# Editing a minibinder against the TRX domain-containing protein of the spermatogenesis-associated protein 20-like family

The target is the bacterial spermatogenesis-associated protein 20-like TRX domain-containing protein.

Target sequence: MTNRLAKSQSLYLRKHAENPVDWWPWSEEALETARREDKPIFLSIGYSSCHWCTVMEGEAFSDEKIAQYLNEKFLPIKVDREERPDVDSIYMQALQMLTGQGGWPLNIFLTPDDLTPFVGGTYFPVEPRYGRPGFLEVLQKIRGFYDIEKINLTT

Starting binder sequence: LNLVREAENRYAFDAGRLRIWAVVQPYKGGRAKLFLVAEVKGENWILFHRRPIIIPDKSEETVKRVLEEHEEELRRFFERRFGL

Structure prediction before any mutation:
Amino acid sequence: MTNRLAKSQSLYLRKHAENPVDWWPWSEEALETARREDKPIFLSIGYSSCHWCTVMEGEAFSDEKIAQYLNEKFLPIKVDREERPDVDSIYMQALQMLTGQGGWPLNIFLTPDDLTPFVGGTYFPVEPRYGRPGFLEVLQKIRGFYDIEKINLTT
Amino acid sequence: LNLVREAENRYAFDAGRLRIWAVVQPYKGGRAKLFLVAEVKGENWILFHRRPIIIPDKSEETVKRVLEEHEEELRRFFERRFGL
């Protein structure tokens, strides 16, 4: 079964249409859904000729356990930087300003209310490696402290 | 505290397994905000501190002093969230 990206004019986005991740395009509907359902947004930005974007599409975004968790606990949005250079510019500049580093794939976690980044990175491996967690464990940690931070923000 | 100035408005330092960045933004009344971001060295993701620290001015001396005063608190905050 395909996700919402199957209708995209972007070749890069259509590559992700058969991922088990239920990708949204960047849209008011996606943003409103994230806010209404109180889901942190997982924003992933890349482009067709990006090597590590292609690796991640075939590995992490094709993993059934990762996808199940992403679909359940986050609102996943996929962006082609060539289609939406405005969105890419905003979040790449934010990462670069804060750390002096950047690159693609750009993977940013946003609060749904005001689209504020609270976690960022580029490539995430599927499997844990010596001293480094795999992507599922990272997602679980991020959702965990999103829940804690939400409680603190409402008090 | 071994503070490195990486750009006009960005500083970095190590705290155990963490690399922490402090980004300075001007604020009203000659004050400034320090936005803080951290990573575990060797890992591929970063965390943002939820609230900036308000400081009396943007000078490097003030930034260094404030970061030294808050180093243990910042280290504990980020270590907890990274699961260290």

Every structure and every change in binding described here is a computed prediction, and none has been measured.

## R17Q

Binder residue R17 sits in a loop and makes no lasting contact with the target. If you try R17Q, what outcome for binding would you anticipate?

The prediction is essentially no change. Q17 also stays clear of the target, although a hydrogen bond between the binder's G42 backbone and target R132 disappears. The charge at position 17 seems to matter little. The starting design remains the parent sequence, on which the next edit is made.

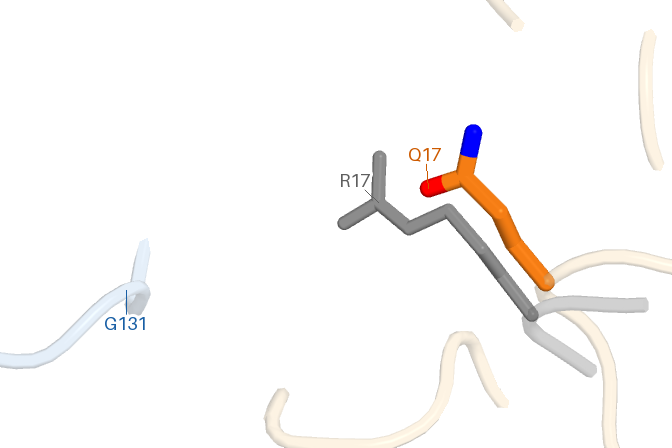
R17Q near target G131, with the old side chain in gray, the new one in orange and the target in blue. In every panel, a dashed line is a polar contact in that particular model; the discussion ignores those that don't recur across predictions.

## V37I

V37, on binder strand 4, rests against target L98. How should the V37I variant rank against the parent sequence?

It ranks lower in predicted binding, and V37 stays. The variant cannot be placed reliably on the target, so its contacts are unknown. Isoleucine adds only a methylene group, which suggests there is little spare room here.

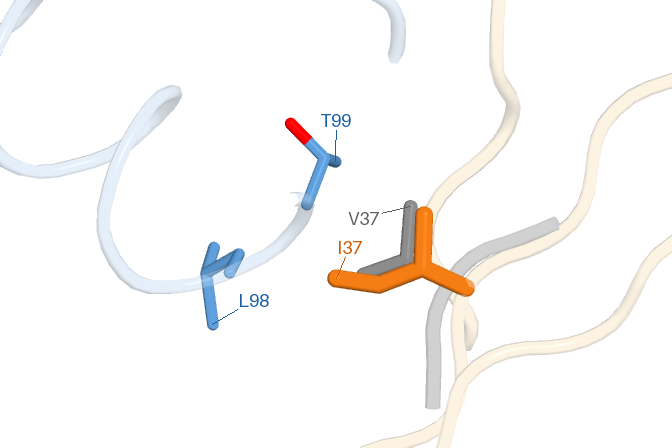
V37I beside target L98 and T99.

## R50D

The binder's loop residue R50 lies against target E149 and forms a salt bridge with it. Does R50D strengthen the binder's hold?

No, predicted binding stays roughly where it was, and the edit is not kept. D50 puts a negative charge near that of E149, while binder W45 gains contact with target K141. Since reversing the charge costs so little, the salt bridge probably contributes little overall.

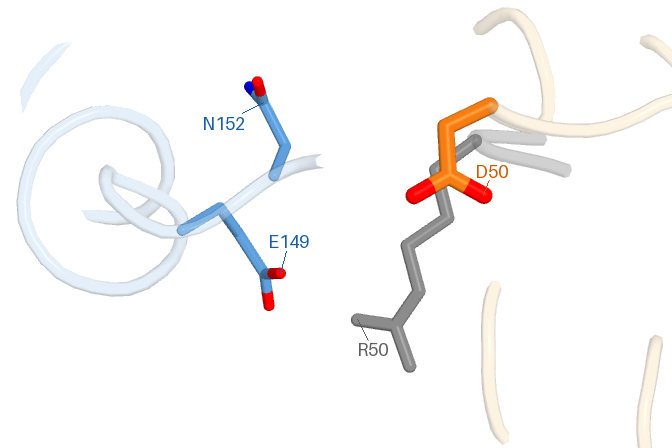
R50D with target E149 and N152.

## W45H

W45, in a binder loop, nestles against target V119, F124, V138 and I142. What would you expect W45H to do to binding?

A decline is predicted, so W45 stays. No dependable bound arrangement emerges for this variant. Histidine is smaller and more polar than tryptophan, and likely covers this hydrophobic patch less well.

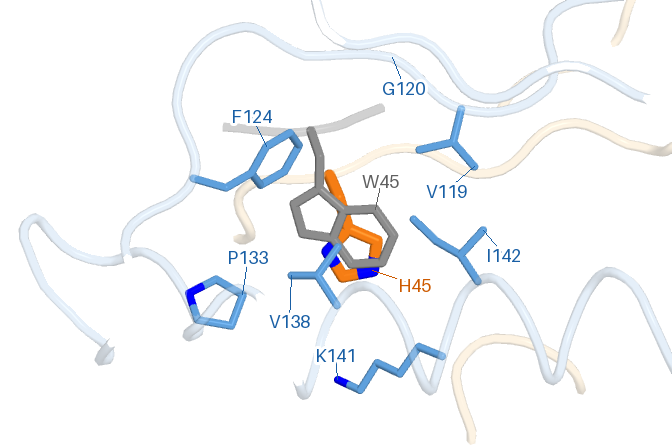
W45H among target V119, G120, F124, P133, V138, K141 and I142.

## R50P

The parent sequence still has R50 in its loop, paired with target E149. Where should the R50P variant rank against it?

It ranks far above in predicted binding and becomes the parent sequence. P50 only grazes E149, and binder W45 gains contact with target K141. That gain also accompanies R50D, so the contacts do not explain the result. Proline restricts the backbone and may hold the loop in a shape suited to binding.

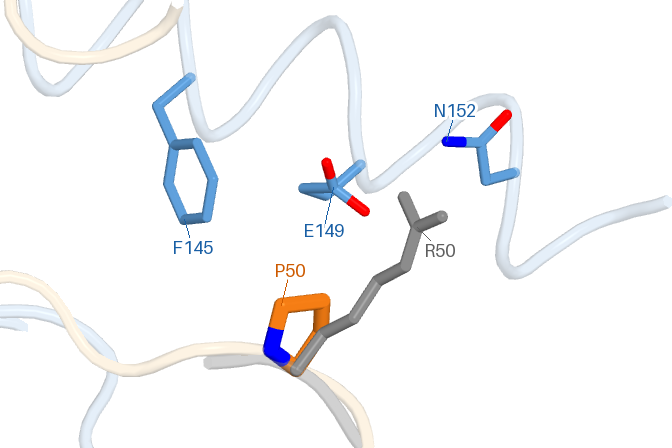
R50P with target F145, E149 and N152.

## E43K

E43, in a binder loop, leans on target P133. Does E43K tighten the binder's grip?

No, predicted binding gets much weaker, and E43 is retained. The modelled complex is too uncertain to show what the lysine touches. One possibility is that a positive charge is unwelcome near target R132, the neighbor of P133.

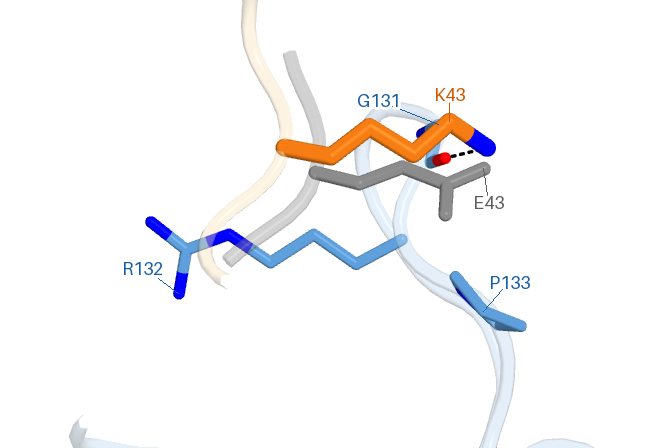
E43K beside target G131, R132 and P133.

## E39K

E39 lies on binder strand 4, without any persistent target contact. If you try E39K, what outcome would you anticipate?

Binding is predicted to decline, and the edit is dropped. K39 does not engage the target either, but binder W45 loses its contact with target K141. The charge reversal may act indirectly, through the binder's own structure or through longer-range electrostatics.

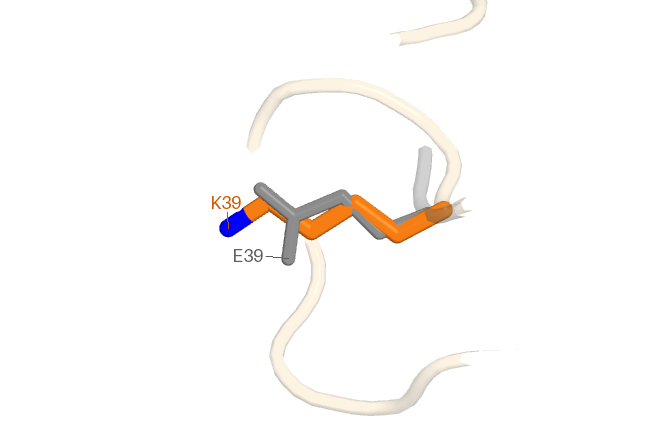
E39K, with no target residue close enough to be drawn.

## F82R

F82, on the binder's helix, just brushes target K141. How should the F82R variant rank against the parent sequence?

It falls far below in predicted binding, so F82 stays. The variant's position on the target is unresolved, and the faint original contact hardly explains so large a loss. The phenylalanine may help seat the helix against the rest of the binder, a job a charged side chain would do poorly.

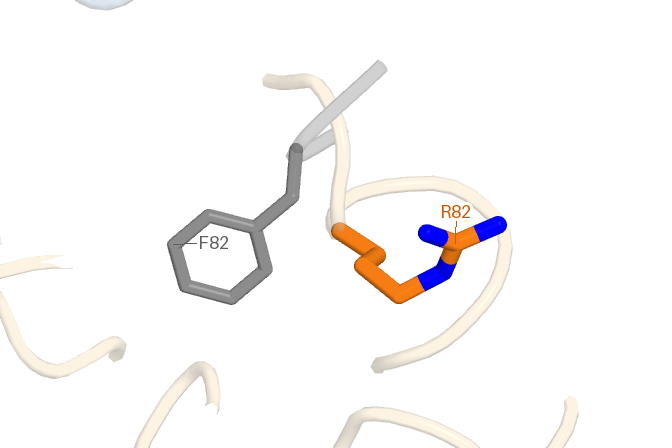
F82R, with no target residue near enough to appear.

## E43Y

Back in the binder's loop, E43 touches target P133. Does E43Y strengthen the hold on the target?

No, modelled binding weakens, and the parent sequence is unchanged. Y43 still touches P133, but binder W45 loses contact with target K141. With both lysine and tyrosine doing worse, and lysine more so, the negative charge of glutamate seems useful, perhaps because target R132 is nearby.

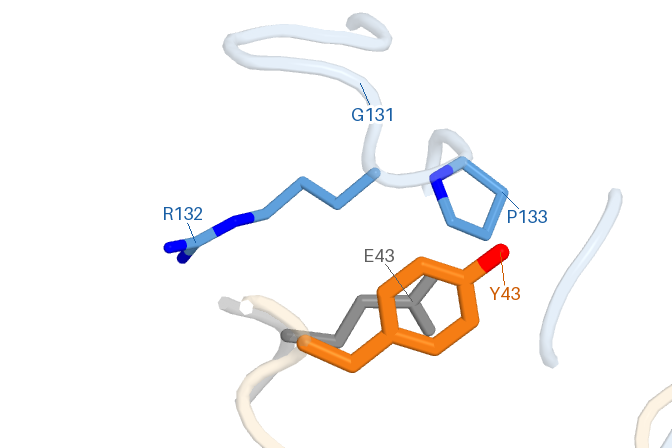
E43Y beside target G131, R132 and P133.

## W45L

In the parent sequence, loop residue W45 covers target V119, F124, V138, K141 and I142. What would you anticipate from W45L?

The prediction is a decline, and W45 is retained. L45 reaches V119, F124 and V138 but gives up K141 and I142. A hydrogen bond gained between binder W21 and the backbone of target T99 does not compensate. Taken with W45H, this suggests that the patch needs a side chain that is both broad and hydrophobic.

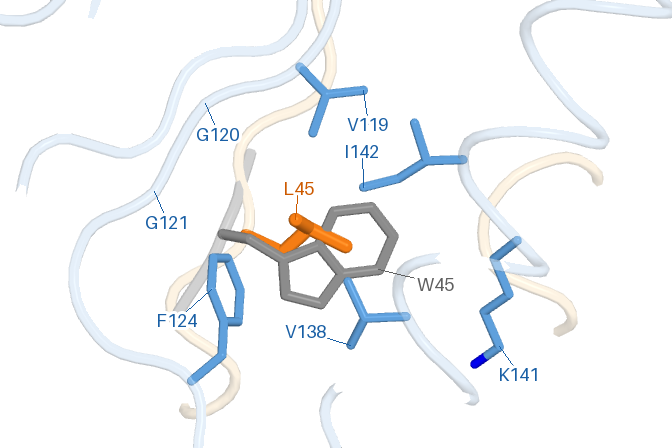
W45L among target V119, G120, G121, F124, V138, K141 and I142.

## F48R

F48, on binder strand 5, contacts target L98, P117, F118 and V119, and its backbone hydrogen-bonds to that of F118. Where should the F48R variant rank?

It ranks above the parent sequence in predicted binding and takes its place. R48 keeps the L98 and F118 contacts and the backbone pairing, and adds hydrogen bonds to the backbone of target P117 and L153. Arginine seems to fit because its long stem can lie along nonpolar residues while its tip donates hydrogen bonds to backbone carbonyls.

Nearby contacts shift as well. Binder I46 trades target L95 for L98 and V119, binder P50 reaches target N152, and binder V23 leaves target L98.

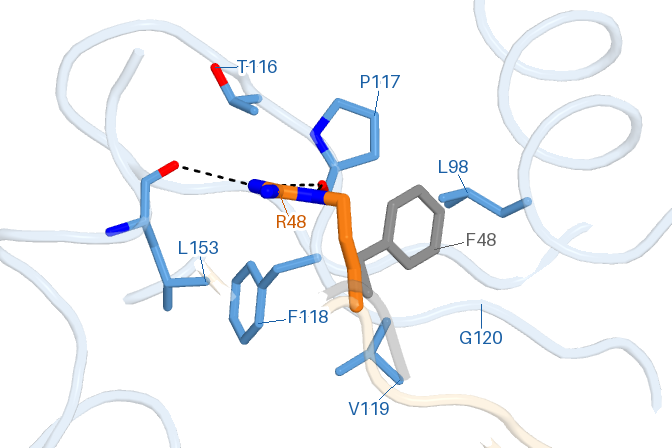
F48R with target L98, T116, P117, F118, V119, G120 and L153.

## P50K

The binder's loop residue P50 now sits against target E149, N152 and L153. Does P50K strengthen binding?

No, predicted binding becomes much weaker, so P50 stays. K50 retains only the L153 contact and forms no salt bridge with E149. Binder R48 loses its hydrogen bonds to target P117 and L153, although binder N44 and L47 gain contact with target R132 and V119, respectively. Loop shape again appears to matter more than charge here, and proline may help position R48.

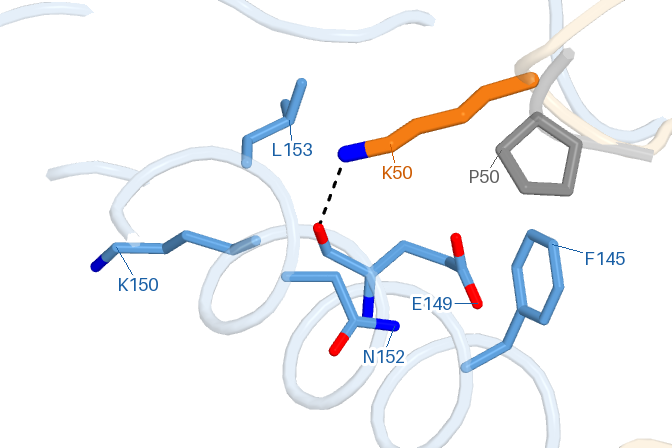
P50K with target F145, E149, K150, N152 and L153.

## L47F

L47, on binder strand 5, presses against target F145. If you try L47F, what would you expect?

A large decline is predicted, and the edit is discarded. There is no trustworthy model of the new contacts. The larger, rigid ring may not fit beside F145 and could disturb the pairing of this strand with the target.

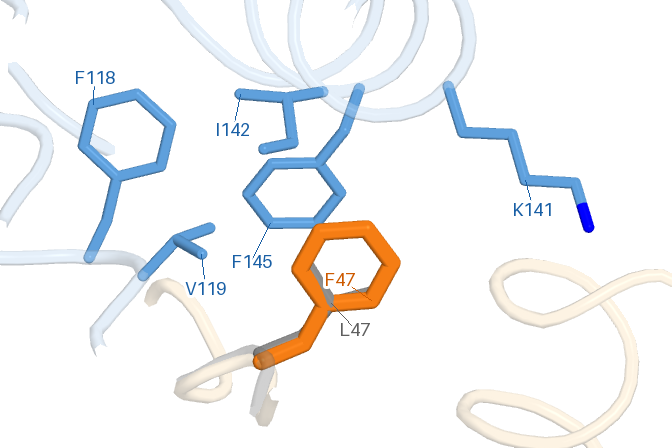
L47F among target F118, V119, K141, I142 and F145.

## R48L

On binder strand 5, R48 touches target L98 and F118, pairs with the F118 backbone, and hydrogen-bonds to the backbone of P117 and L153. How should the R48L variant rank against the parent sequence?

It ranks lower in predicted binding, so R48 stays. L48 preserves the packing and the backbone pairing but cannot form the side-chain hydrogen bonds. This supports the idea that those bonds give arginine its advantage over both leucine and phenylalanine.

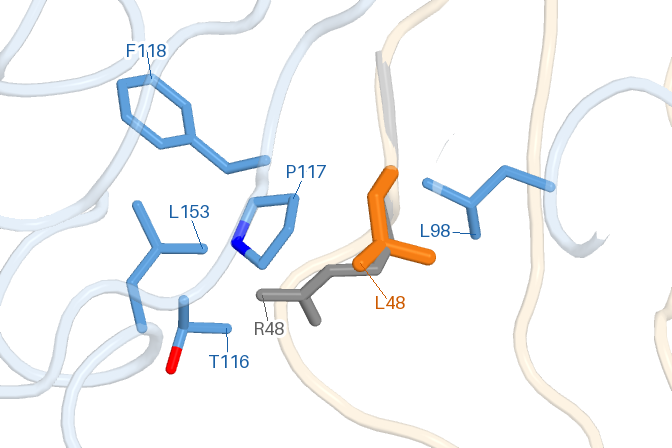
R48L with target L98, T116, P117, F118 and L153.

## G42Y

G42, in a binder loop, makes only glancing contact with target R132. Does G42Y give the binder a firmer hold?

No, computed binding is far weaker, and G42 is kept. How the variant would sit on the target is unclear. Glycine allows backbone angles that other residues resist, so tyrosine may distort the loop leading to binder W45, or may simply be too bulky.

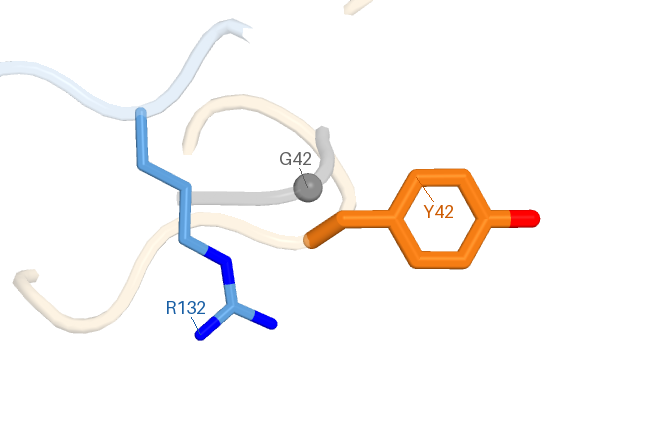
G42Y beside target R132.

## N44Y

The binder's loop residue N44 hydrogen-bonds to the backbone of target Y123. What outcome would you anticipate for N44Y?

Predicted binding declines, and N44 stays. Y44 contacts target F124, P125, P133 and V138 and hydrogen-bonds to the backbone of P133 and G134. However, the Y123 bond is gone, and binder W45 loses target V119. The ring may make its new contacts at the expense of the neighboring tryptophan's fit.

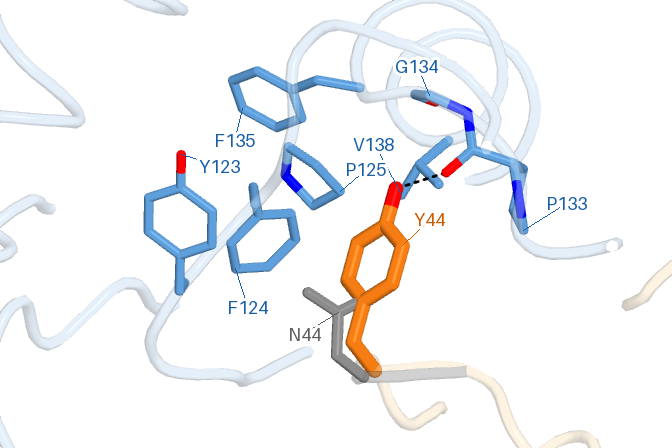
N44Y among target Y123, F124, P125, P133, G134, F135 and V138.

## I46Q

I46, on binder strand 5, contacts target L98, T99, V119 and G120, and shares a backbone hydrogen bond with G120. Where should the I46Q variant rank?

It is level with the parent sequence in predicted binding and is not carried forward. Q46 keeps only the T99 contact and the G120 backbone bond. Meanwhile, binder R10 gains a hydrogen bond to the backbone of target L98 and contact with G100, and binder N44 meets target R132. These gains may offset the lost packing, or the backbone pairing may matter more than the side chain.

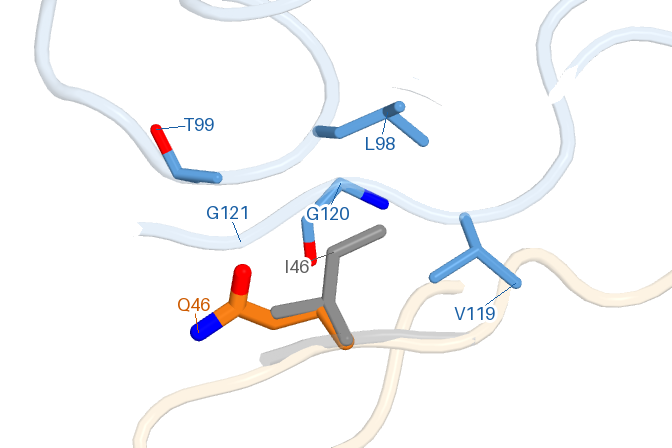
I46Q with target L98, T99, V119, G120 and G121.

## E72D

E72 sits on the binder's helix and has no consistent contact with the target. Does E72D strengthen binding?

No, predicted binding stays about the same, and the parent sequence stands. D72 is likewise out of contact. Shortening a side chain away from the interface while keeping its charge probably changes little that the target encounters.

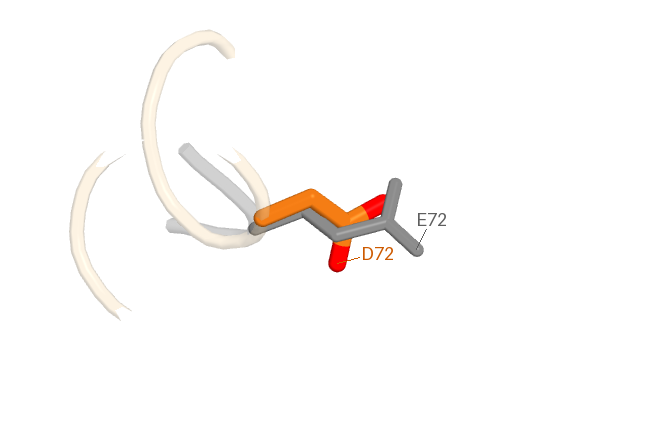
E72D, with no target residue within drawing distance.

## V23A

V23, on binder strand 3, touches target M97 in the parent sequence. If you try V23A, what outcome would you anticipate?

A large improvement is predicted, and the edit is kept. A23 lies against target L98 instead of M97. Binder N44 gains contact with target R132, binder I46 trades target L98 and V119 for L95, and binder R10 loses its hydrogen bond to the M97 backbone. These exchanges do not clearly account for the size of the gain. A smaller side chain may let the binder's sheet settle more comfortably against the target helix that carries L98.

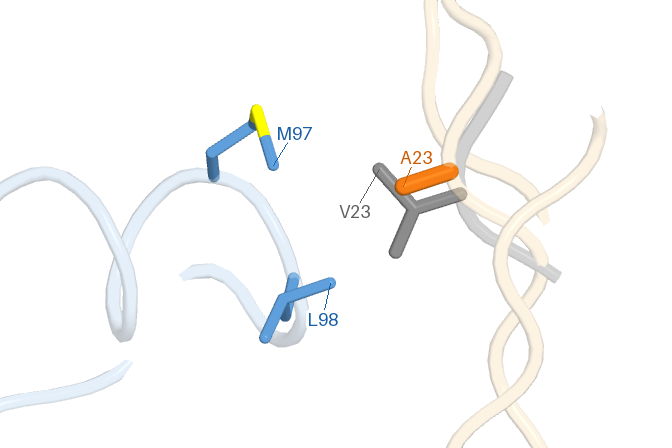
V23A beside target M97 and L98.

## R50P, F48R and V23A together

The best design overall carries R50P, F48R and V23A. It ranks far above the starting design in predicted binding, and its interface is modelled with confidence.

Final binder sequence: LNLVREAENRYAFDAGRLRIWAAVQPYKGGRAKLFLVAEVKGENWILRHPRPIIIPDKSEETVKRVLEEHEEELRRFFERRFGL

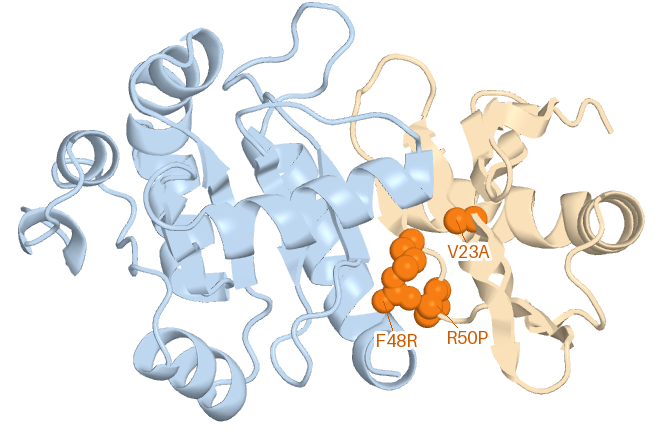
The whole final complex, with the target in pale blue, the binder in pale orange and the side chains that differ from the start as orange spheres.

## What this target wants from a binder

The predictions favor a binder strand that pairs with the target's own, with positions 46 and 48 making backbone hydrogen bonds to target G120 and F118. Along that strand, position 46 accepts isoleucine or glutamine, and position 47 prefers leucine to phenylalanine against target F145. Position 48 does best with arginine, which reaches the backbone of target P117 and L153.

On either side of the strand, they favor tryptophan at binder position 45, covering the hydrophobic patch around target V119, F124, V138 and I142, and proline at position 50, beside target E149, N152 and L153. Small side chains do best facing target L98, with alanine at binder position 23 and valine at 37. Binder R10 and W21 also meet target T99, and binder F77 and R81 meet target F145 and E149, though no variant tests these positions.

The predictions argue against adding bulk at binder positions 37, 42, 44 or 47, shrinking W45, replacing E43 with lysine or tyrosine, and putting a positive charge in place of E39, P50 or F82. Overall, they appear to reward fit and loop shape more than extra contacts or an obvious charge pair.